The target is a STAS/SEC14 domain-containing protein from Hymenobacter.

Target sequence: MRTFAAPDFLSLAHRSDLDFLVARWLRPVSGEETRWGYQLILEAAQQCRCPYWLLDGRRRQPADADTTRWGLEEFFPQLAGKMGRPICMSQLLSPDYQQLTEELPAFQAADHDPNRTYQMRRFNDETRAVQWLQQAQAGK

Starting nanobody, numbered sequentially along the chain: EVQLVESGGGLVQPGRSLTLSCAASGFDIGLFHTGWYRQAPGKQRELVAAIGSDWTIYADSVKGRFTISRDNAKNSIYLQMNSLRPEDTALYYCAALSGALNGKYWGQGTQVTVSS

Predicted complex (target, then binder):
Amino acid sequence: MRTFAAPDFLSLAHRSDLDFLVARWLRPVSGEETRWGYQLILEAAQQCRCPYWLLDGRRRQPADADTTRWGLEEFFPQLAGKMGRPICMSQLLSPDYQQLTEELPAFQAADHDPNRTYQMRRFNDETRAVQWLQQAQAGK
Amino acid sequence: EVQLVESGGGLVQPGRSLTLSCAASGFDIGLFHTGWYRQAPGKQRELVAAIGSDWTIYADSVKGRFTISRDNAKNSIYLQMNSLRPEDTALYYCAALSGALNGKYWGQGTQVTVSS
Repeated sequence: MRTFAAPDFLSLAHRSDLDFLVARWLRPVSGEETRWGYQLILEAAQQCRCPYWLLDGRRRQPADADTTRWGLEEFFPQLAGKMGRPICMSQLLSPDYQQLTEELPAFQAADHDPNRTYQMRRFNDETRAVQWLQQAQAGK
Repeated sequence: EVQLVESGGGLVQPGRSLTLSCAASGFDIGLFHTGWYRQAPGKQRELVAAIGSDWTIYADSVKGRFTISRDNAKNSIYLQMNSLRPEDTALYYCAALSGALNGKYWGQGTQVTVSS
């Protein structure tokens, strides 16, 4: 397991046994901390050349509208270009946050976009989040 | 030895400007995510601004007033602070972070005080 230096709100490690980049959000974060955290996740993924991300956001509050729009409309769509390959993201969220993603039009529009260049699934159970990501690895 | 040294703090009146500087030694600042944090008395430390290879980030409270920049030739980062307000009063820290190089460095801080 290789760990990456990160701010106090984020834990980053490449689990070589699973071939996952594991990013854990350790507390509630601001919009700017969210944006910086995602930039750090991307740079760690580039360093370890890992397109399989487990993103543990169970300790986060839902992001503000502008940060959500930035993620869905700017950050995630750029990942395949920046990585040179498609990215597969398993997001682990609190039940309340997951319910919000199911209700908000921006998340529904992104989830059903047939042209998006990344895969993302959301879970509130870590075992299921890991299993889905392992299935994605096996299907390549 | 690795060091980050801030300078440029001081006592200023509201509406004035200051430029903070952070000089890095012992590493190449261009290989790091760098930024400014601040901490006011009795408050938690907060991110003010950060800069990477092709992005900048600002806290909402400073957007449009503060500008972060980096000069790789001088191995330094800067924070231009315009239209200063009393609520900008804080100890300002320079930070540098690279997961790839496994580096996380902090400066000692420079005090900015905005009052009449």

All structures and outcomes described here are a model's predictions, plausible but not verified by experiment.

## Candidate 1: position 57

The first mutation put glutamine in place of Ile57, in the binder's CDR2. Predicted affinity decreased sharply from that of the starting design. Ile57 had rested against Glu32, Arg35 and Trp36 on a target helix, and with glutamine the model found no reliable placement for the binder. A polar amide was probably a poor partner for the tryptophan ring and the hydrocarbon stems of the two charged residues.

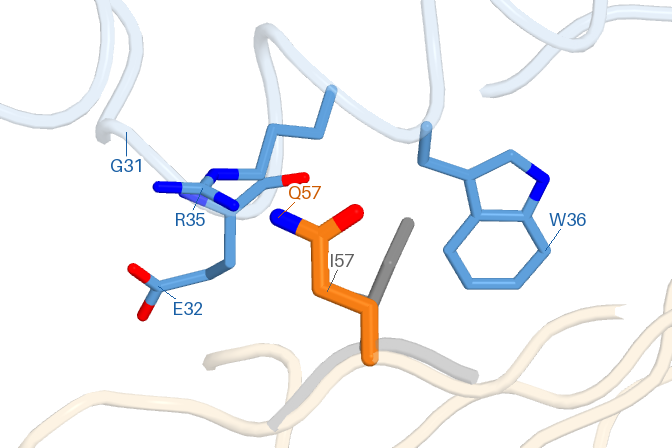
Glutamine (orange) in place of Ile57 (gray), overlaid on the earlier design's pose, with target residues Gly31, Glu32, Arg35 and Trp36 in blue. Each close-up shows one of several predicted models, with close polar atoms joined by dashes; the discussion ignores those that don't recur across predictions.

## Candidate 2: position 33

With methionine in place of His33, in CDR1, the binder scored far below the starting design. The histidine had formed hydrogen bonds to the target's Trp36 and Glu43 while lying against Leu40. The variant gave no trustworthy complex, plausibly because methionine offers bulk but cannot replace those bonds.

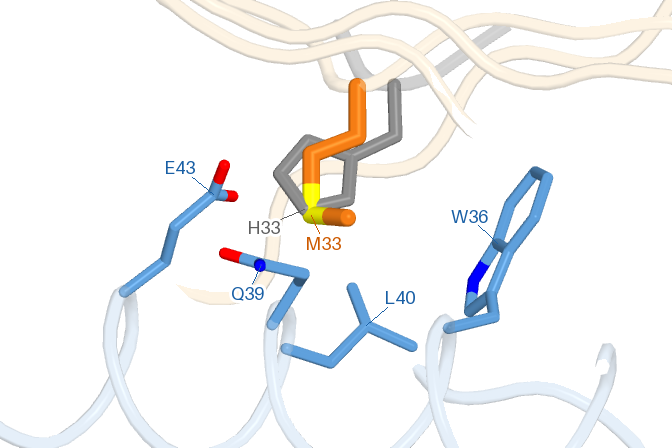
Methionine in place of His33, with target residues Trp36, Gln39, Leu40 and Glu43.

## Candidate 3: position 99

Proline in place of Gly99, in CDR3, was predicted to boost binding. Glycine had only grazed the target's Arg2, Phe4 and Ala5, whereas proline nestled between Phe4 on a strand and Leu40, Glu43 and Ala44 on the helix. The binder also gained hydrogen bonds to Glu43 from its Ser98 and the backbone of its Ala100, and its framework residue Leu47 reached the target's Glu33.

Glycine has no side chain and leaves a loop flexible, while proline restricts the backbone and supplies a nonpolar ring. Both properties may have helped at this largely hydrophobic patch. This candidate became the best design so far.

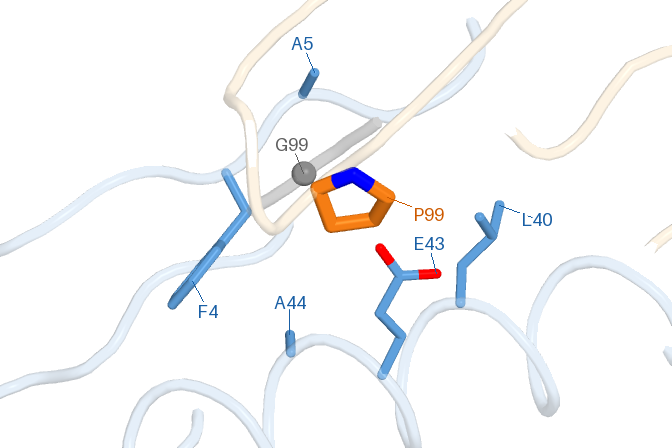
Proline in place of Gly99, with target residues Phe4, Ala5, Leu40, Glu43 and Ala44.

## Candidate 4: position 99

Valine in place of the new Pro99 scored below the best design so far. It touched the same target residues as proline, but elsewhere the binder's His33, Ile57 and Ala59 lost contact with the target's Gln39, Arg35 and Glu32, respectively. Nonpolar surface alone was apparently not enough to match proline, whose ring may also have set the shape of the loop.

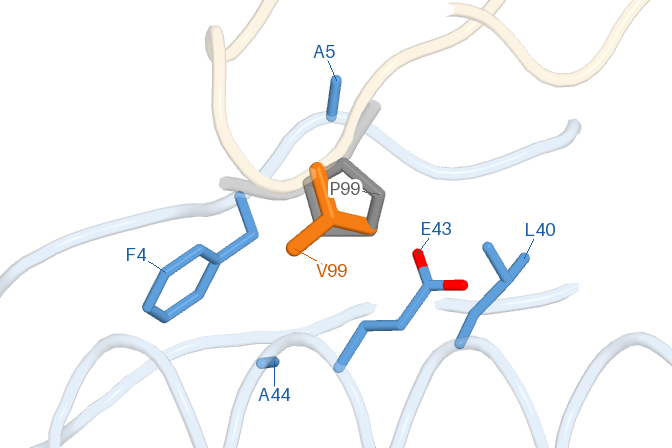
Valine in place of Pro99, with target residues Phe4, Ala5, Leu40, Glu43 and Ala44.

## Candidate 5: position 57

Back in CDR2, glutamate in place of Ile57 was expected to reduce affinity greatly. Isoleucine's fit against the target's Glu32, Arg35 and Trp36 gave way to an uncertain binding mode. Glutamate could in principle pair with Arg35, but it would also bring a negative charge toward Glu32. Since neutral glutamine had fared badly too, the loss of hydrophobic packing was the simpler explanation.

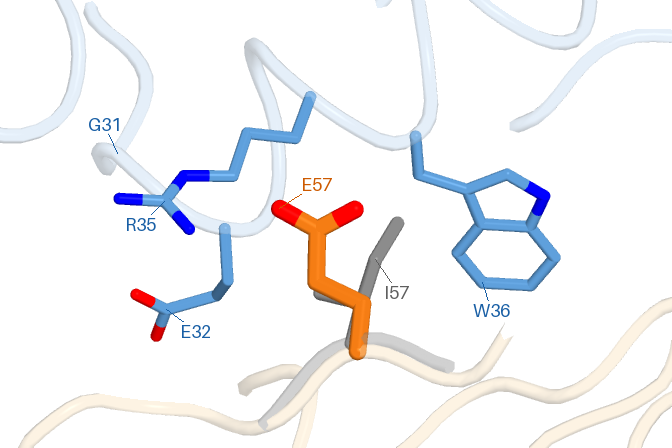
Glutamate in place of Ile57, overlaid on the earlier design's pose, with target residues Gly31, Glu32, Arg35 and Trp36.

## Candidate 6: position 99

With isoleucine in place of Pro99 in CDR3, predicted affinity decreased. Isoleucine still met the target's Phe4, Leu40, Glu43 and Ala44, but the binder's His33 parted from the target's Gln39, and its Leu47 from Glu32 and Glu33. A new salt bridge between binder Lys63 and target Glu32 did not make up the difference. As with valine, a branched side chain here may have shifted how the whole binder sat.

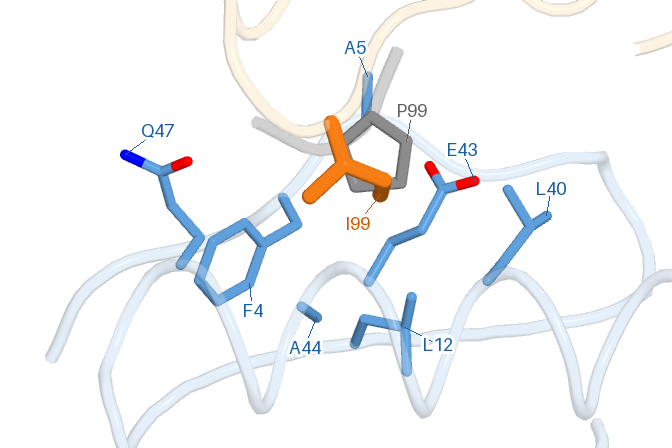
Isoleucine in place of Pro99, with target residues including Phe4, Leu12, Leu40, Glu43 and Ala44.

## Candidate 7: position 58

Isoleucine in place of Tyr58, in CDR2, scored about level with the best design so far and was not kept. Both residues merely brushed the target's Glu32, so the side chain had little contact to lose. The binder's Asp60 gained a backbone hydrogen bond to Glu32, but its negative charge also came near that residue and the target's Asp66, and these effects may have offset each other.

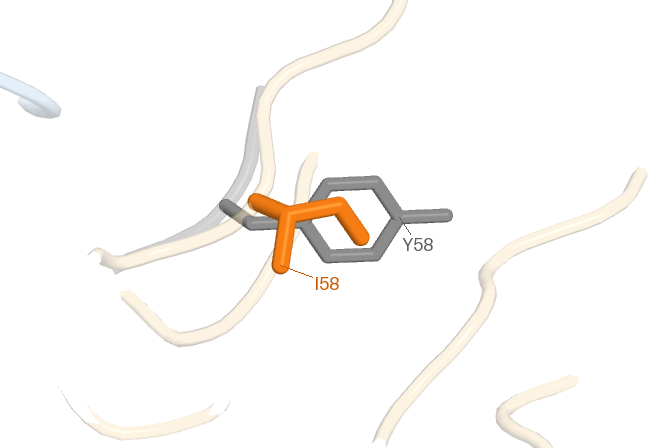
Isoleucine in place of Tyr58, with no target residue near enough to be drawn.

## Candidate 8: position 55

Asparagine in place of Trp55, also in CDR2, was predicted to diminish binding severely. The binder's tryptophan had lain against the target's Trp36 and Gln39, and without it the two proteins could not be positioned with confidence. A small amide presumably could not cover the surface that the broad indole ring had covered.

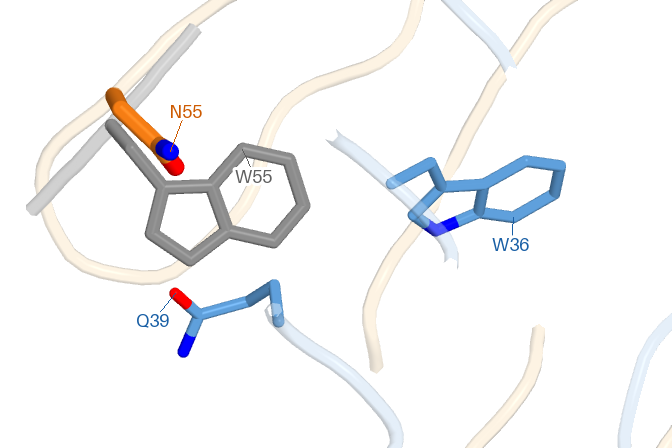
Asparagine in place of Trp55, with target residues Trp36 and Gln39.

## Candidate 9: position 58

This candidate carried lysine in place of Tyr58 and scored far below the best design so far. No dependable complex emerged, although tyrosine had made only glancing contact with the target's Glu32. The contacts did not explain so large a loss. Given that isoleucine was tolerated, one possibility is that a charged residue disturbed the binder's own structure around CDR2.

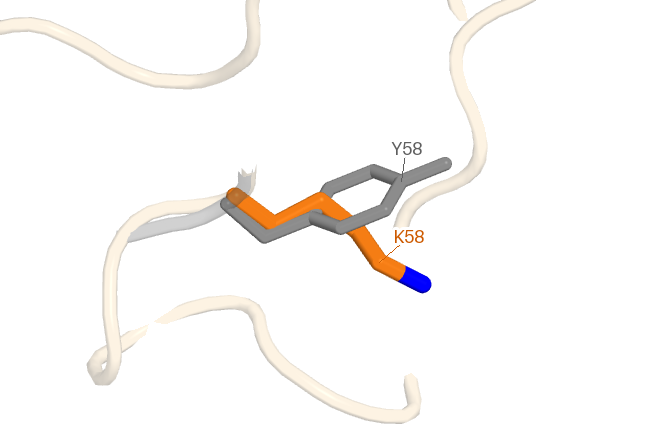
Lysine in place of Tyr58, overlaid on the earlier design's pose, with no target residue close enough to show.

## Candidate 10: position 55

Glutamine in place of Trp55 brought a large decrease in predicted affinity. With the ring that had leaned on the target's Trp36 and Gln39 removed, the binder's placement was again unresolved. Glutamine reaches one carbon further than asparagine, yet both scored poorly, suggesting that the position needed a broad, mostly nonpolar face.

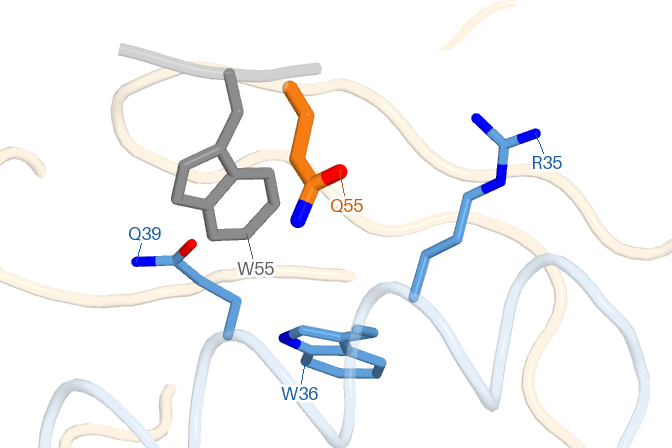
Glutamine in place of Trp55, with target residues Arg35, Trp36 and Gln39.

## Candidate 11: position 58

Phenylalanine in place of Tyr58 left predicted affinity essentially unchanged, and tyrosine stayed. The new ring skimmed the target's Glu32 and Arg35, much as the old one had skimmed Glu32. Taken with the isoleucine result, this implied that neither the hydroxyl nor the aromatic ring was required, provided the replacement was a sizeable nonpolar residue.

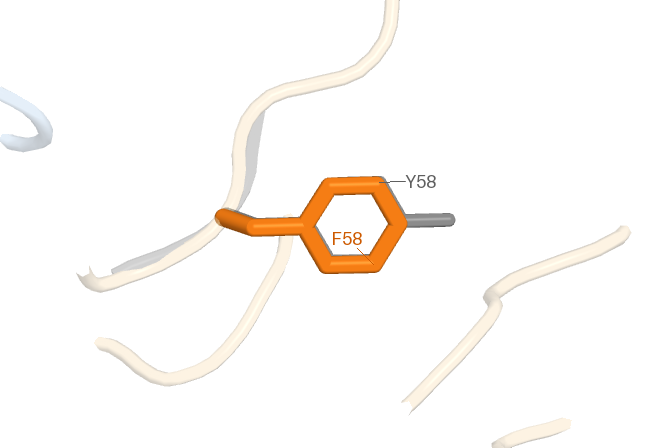
Phenylalanine in place of Tyr58, with no target residue near enough to appear.

## Candidate 12: position 99

Alanine in place of Pro99, in CDR3, was expected to reduce affinity. It kept contact with the target's Phe4, Glu43 and Ala44 and made a backbone hydrogen bond to Glu43, but no longer reached Leu40. That gap could not be the whole story at this position, because valine and isoleucine had reached Leu40 and also scored below proline. What all three lacked was the ring, whose shape and rigidity were the likelier advantage.

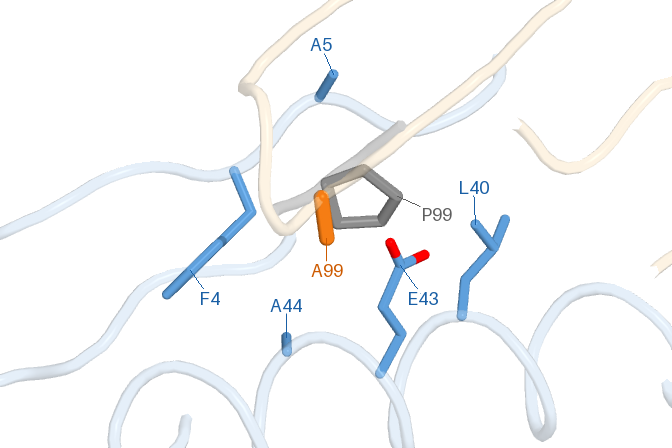
Alanine in place of Pro99, with target residues Phe4, Ala5, Leu40, Glu43 and Ala44.

## Candidate 13: position 57

With alanine in place of Ile57, in CDR2, the design scored far below the best so far. The model could not settle on a bound arrangement, and a lone methyl group was probably too small to span the target's Glu32, Arg35 and Trp36 as isoleucine had. Alongside glutamine and glutamate, this suggested that the position needed both bulk and hydrophobicity.

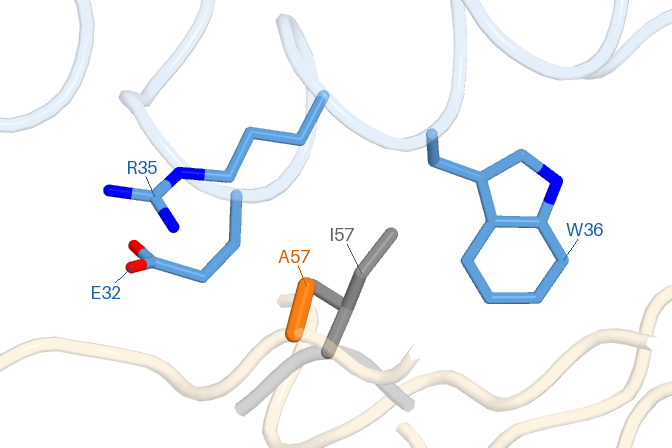
Alanine in place of Ile57, with target residues Glu32, Arg35 and Trp36.

## Candidate 14: position 59

Tyrosine in place of Ala59, in CDR2, was predicted to diminish binding substantially. Alanine had sat against the target's Glu32, while the much larger tyrosine hardly met it, perhaps because the rigid ring could not fit the same space. The binder's Asp60 gained a backbone hydrogen bond to Glu32 and brought a like charge close to it. Those shifts had also appeared without penalty in candidate 7, so they were unlikely to explain the loss alone.

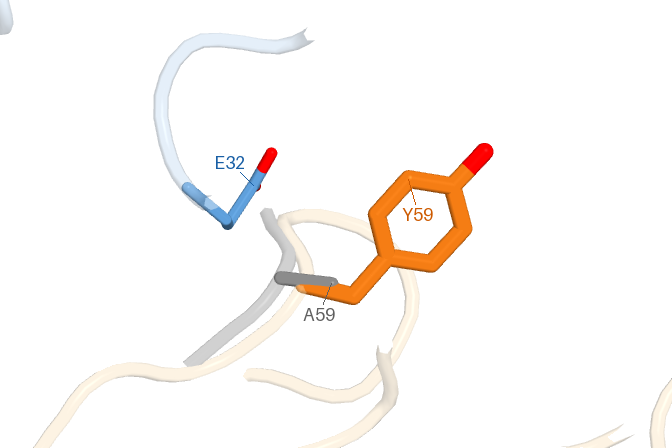
Tyrosine in place of Ala59, with target residue Glu32.

## Candidate 15: position 97

Valine in place of Leu97, in CDR3, was expected to enhance affinity. Leucine had touched Ala5, Ala6 and Pro7 in a target loop, along with Trp36 and Leu40 on the helix. Valine kept all of these except Ala5 and added none, so the contacts did not account for the gain. Its shorter, less flexible side chain may have fitted more easily between loop and helix. Val97 joined Pro99 in the best design so far.

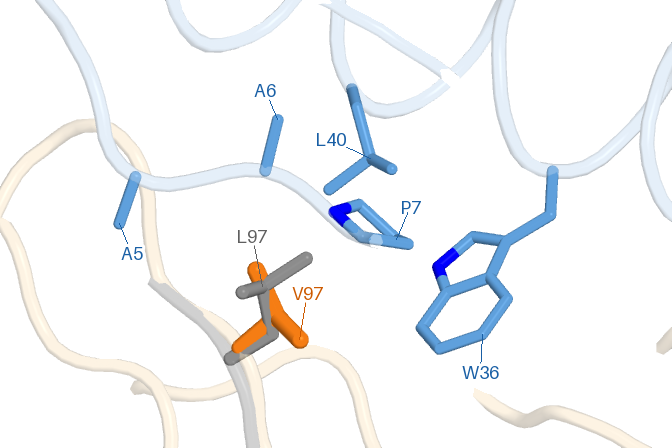
Valine in place of Leu97, with target residues Ala5, Ala6, Pro7, Trp36 and Leu40.

## Candidate 16: position 102

With methionine in place of Asn102, further along CDR3, predicted affinity decreased steeply. Asparagine had made a hydrogen bond to the backbone of the target's Ala5, and methionine instead lay against Thr3 and Phe4. The binder's Pro99 also lost its packing against the target's Ala44, as did its Ala100 against Glu43. The hydrogen bond may have anchored CDR3 in a way that nonpolar contact could not.

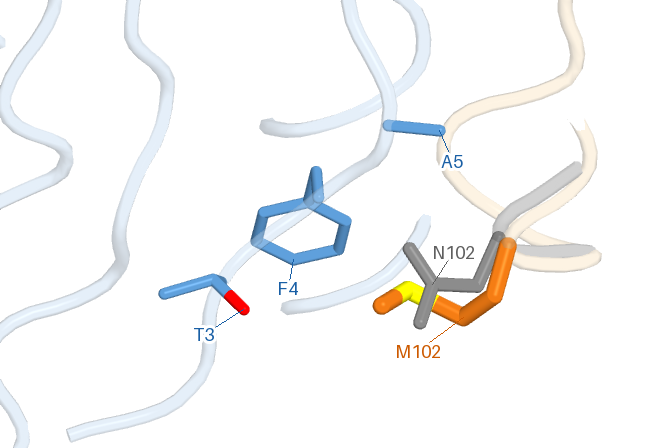
Methionine in place of Asn102, with target residues Thr3, Phe4 and Ala5.

## Candidate 17: position 33

Glutamine in place of His33, in CDR1, scored far above the best design so far. It preserved histidine's hydrogen bonds to the target's Trp36 and Glu43, as well as the packing against Trp36, Gln39 and Leu40, and added a hydrogen bond to the backbone of Gln39. Elsewhere, the binder's Pro99 now reached the target's Leu12.

Methionine, similar in length and flexibility, had scored poorly here in the starting design. The contrast pointed to glutamine's amide, which can donate and accept hydrogen bonds and may have met its partners more readily than histidine's rigid ring. Gln33 was carried forward with Val97 and Pro99.

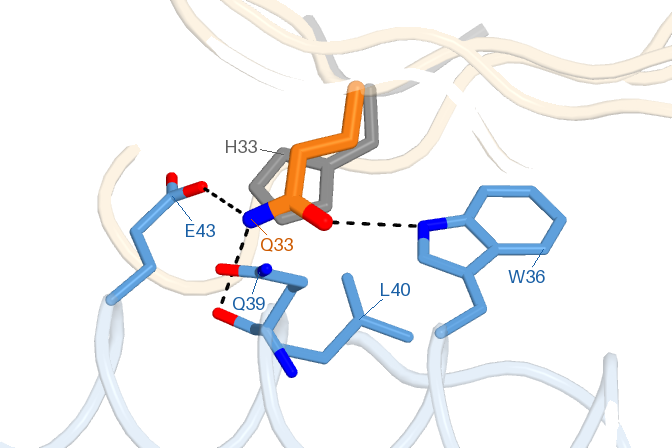
Glutamine in place of His33, with target residues Trp36, Gln39, Leu40 and Glu43.

## Candidate 18: position 59

Leucine in place of Ala59, in CDR2, made no appreciable difference to predicted affinity, so alanine remained. Like alanine, leucine rested on the target's Glu32, while the binder's Asp60 drew near that same negative charge. The position apparently had room for a larger aliphatic group, though not for tyrosine, but the added size brought no new packing partner.

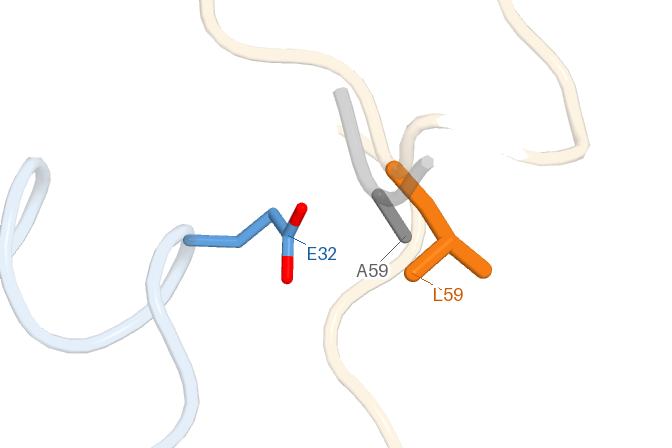
Leucine in place of Ala59, with target residue Glu32.

## The resulting design

The best design overall had glutamine in place of His33, valine in place of Leu97 and proline in place of Gly99. It scored far above the starting design, and its interface was modelled with confidence.

Final sequence: EVQLVESGGGLVQPGRSLTLSCAASGFDIGLFQTGWYRQAPGKQRELVAAIGSDWTIYADSVKGRFTISRDNAKNSIYLQMNSLRPEDTALYYCAAVSPALNGKYWGQGTQVTVSS

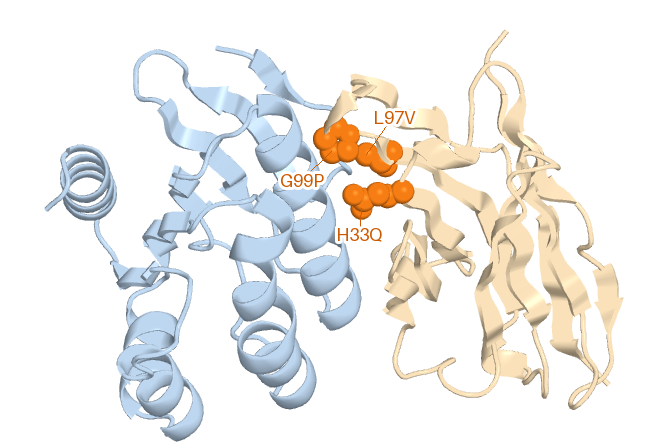
The whole final complex, with the target in pale blue, the binder in pale orange and the side chains that differ from the start as orange spheres.

## What the predictions favored

The predictions favored a binder that surrounded the target's Trp36 with nonpolar surface. Trp55 and Ile57 supplied a broad ring and a bulky aliphatic group, supported by the binder's Tyr37, Leu47 and Ala50, which were not varied. Between the target's helix and its N-terminal strand and loop, compact hydrophobic residues did best: valine at binder position 97 and proline at 99.

Polar side chains were favored where they had specific partners. The binder's Gln33 formed hydrogen bonds to the target's Trp36, Glu43 and Gln39 backbone, and its Asn102 held the backbone of Ala5. Further modelled links, untested by mutation, joined the binder's Asp54 to the target's Lys82, its Ser98 and Ala100 to Glu43, and its Lys104 to the backbone of Ala6.

The predictions argued against amides at binder position 55, polar or very small residues at 57, methionine at 33 or 102, and giving up the proline at 99. Positions 58 and 59 accepted some nonpolar replacements without benefit, but lysine at 58 and tyrosine at 59 were each expected to reduce affinity greatly.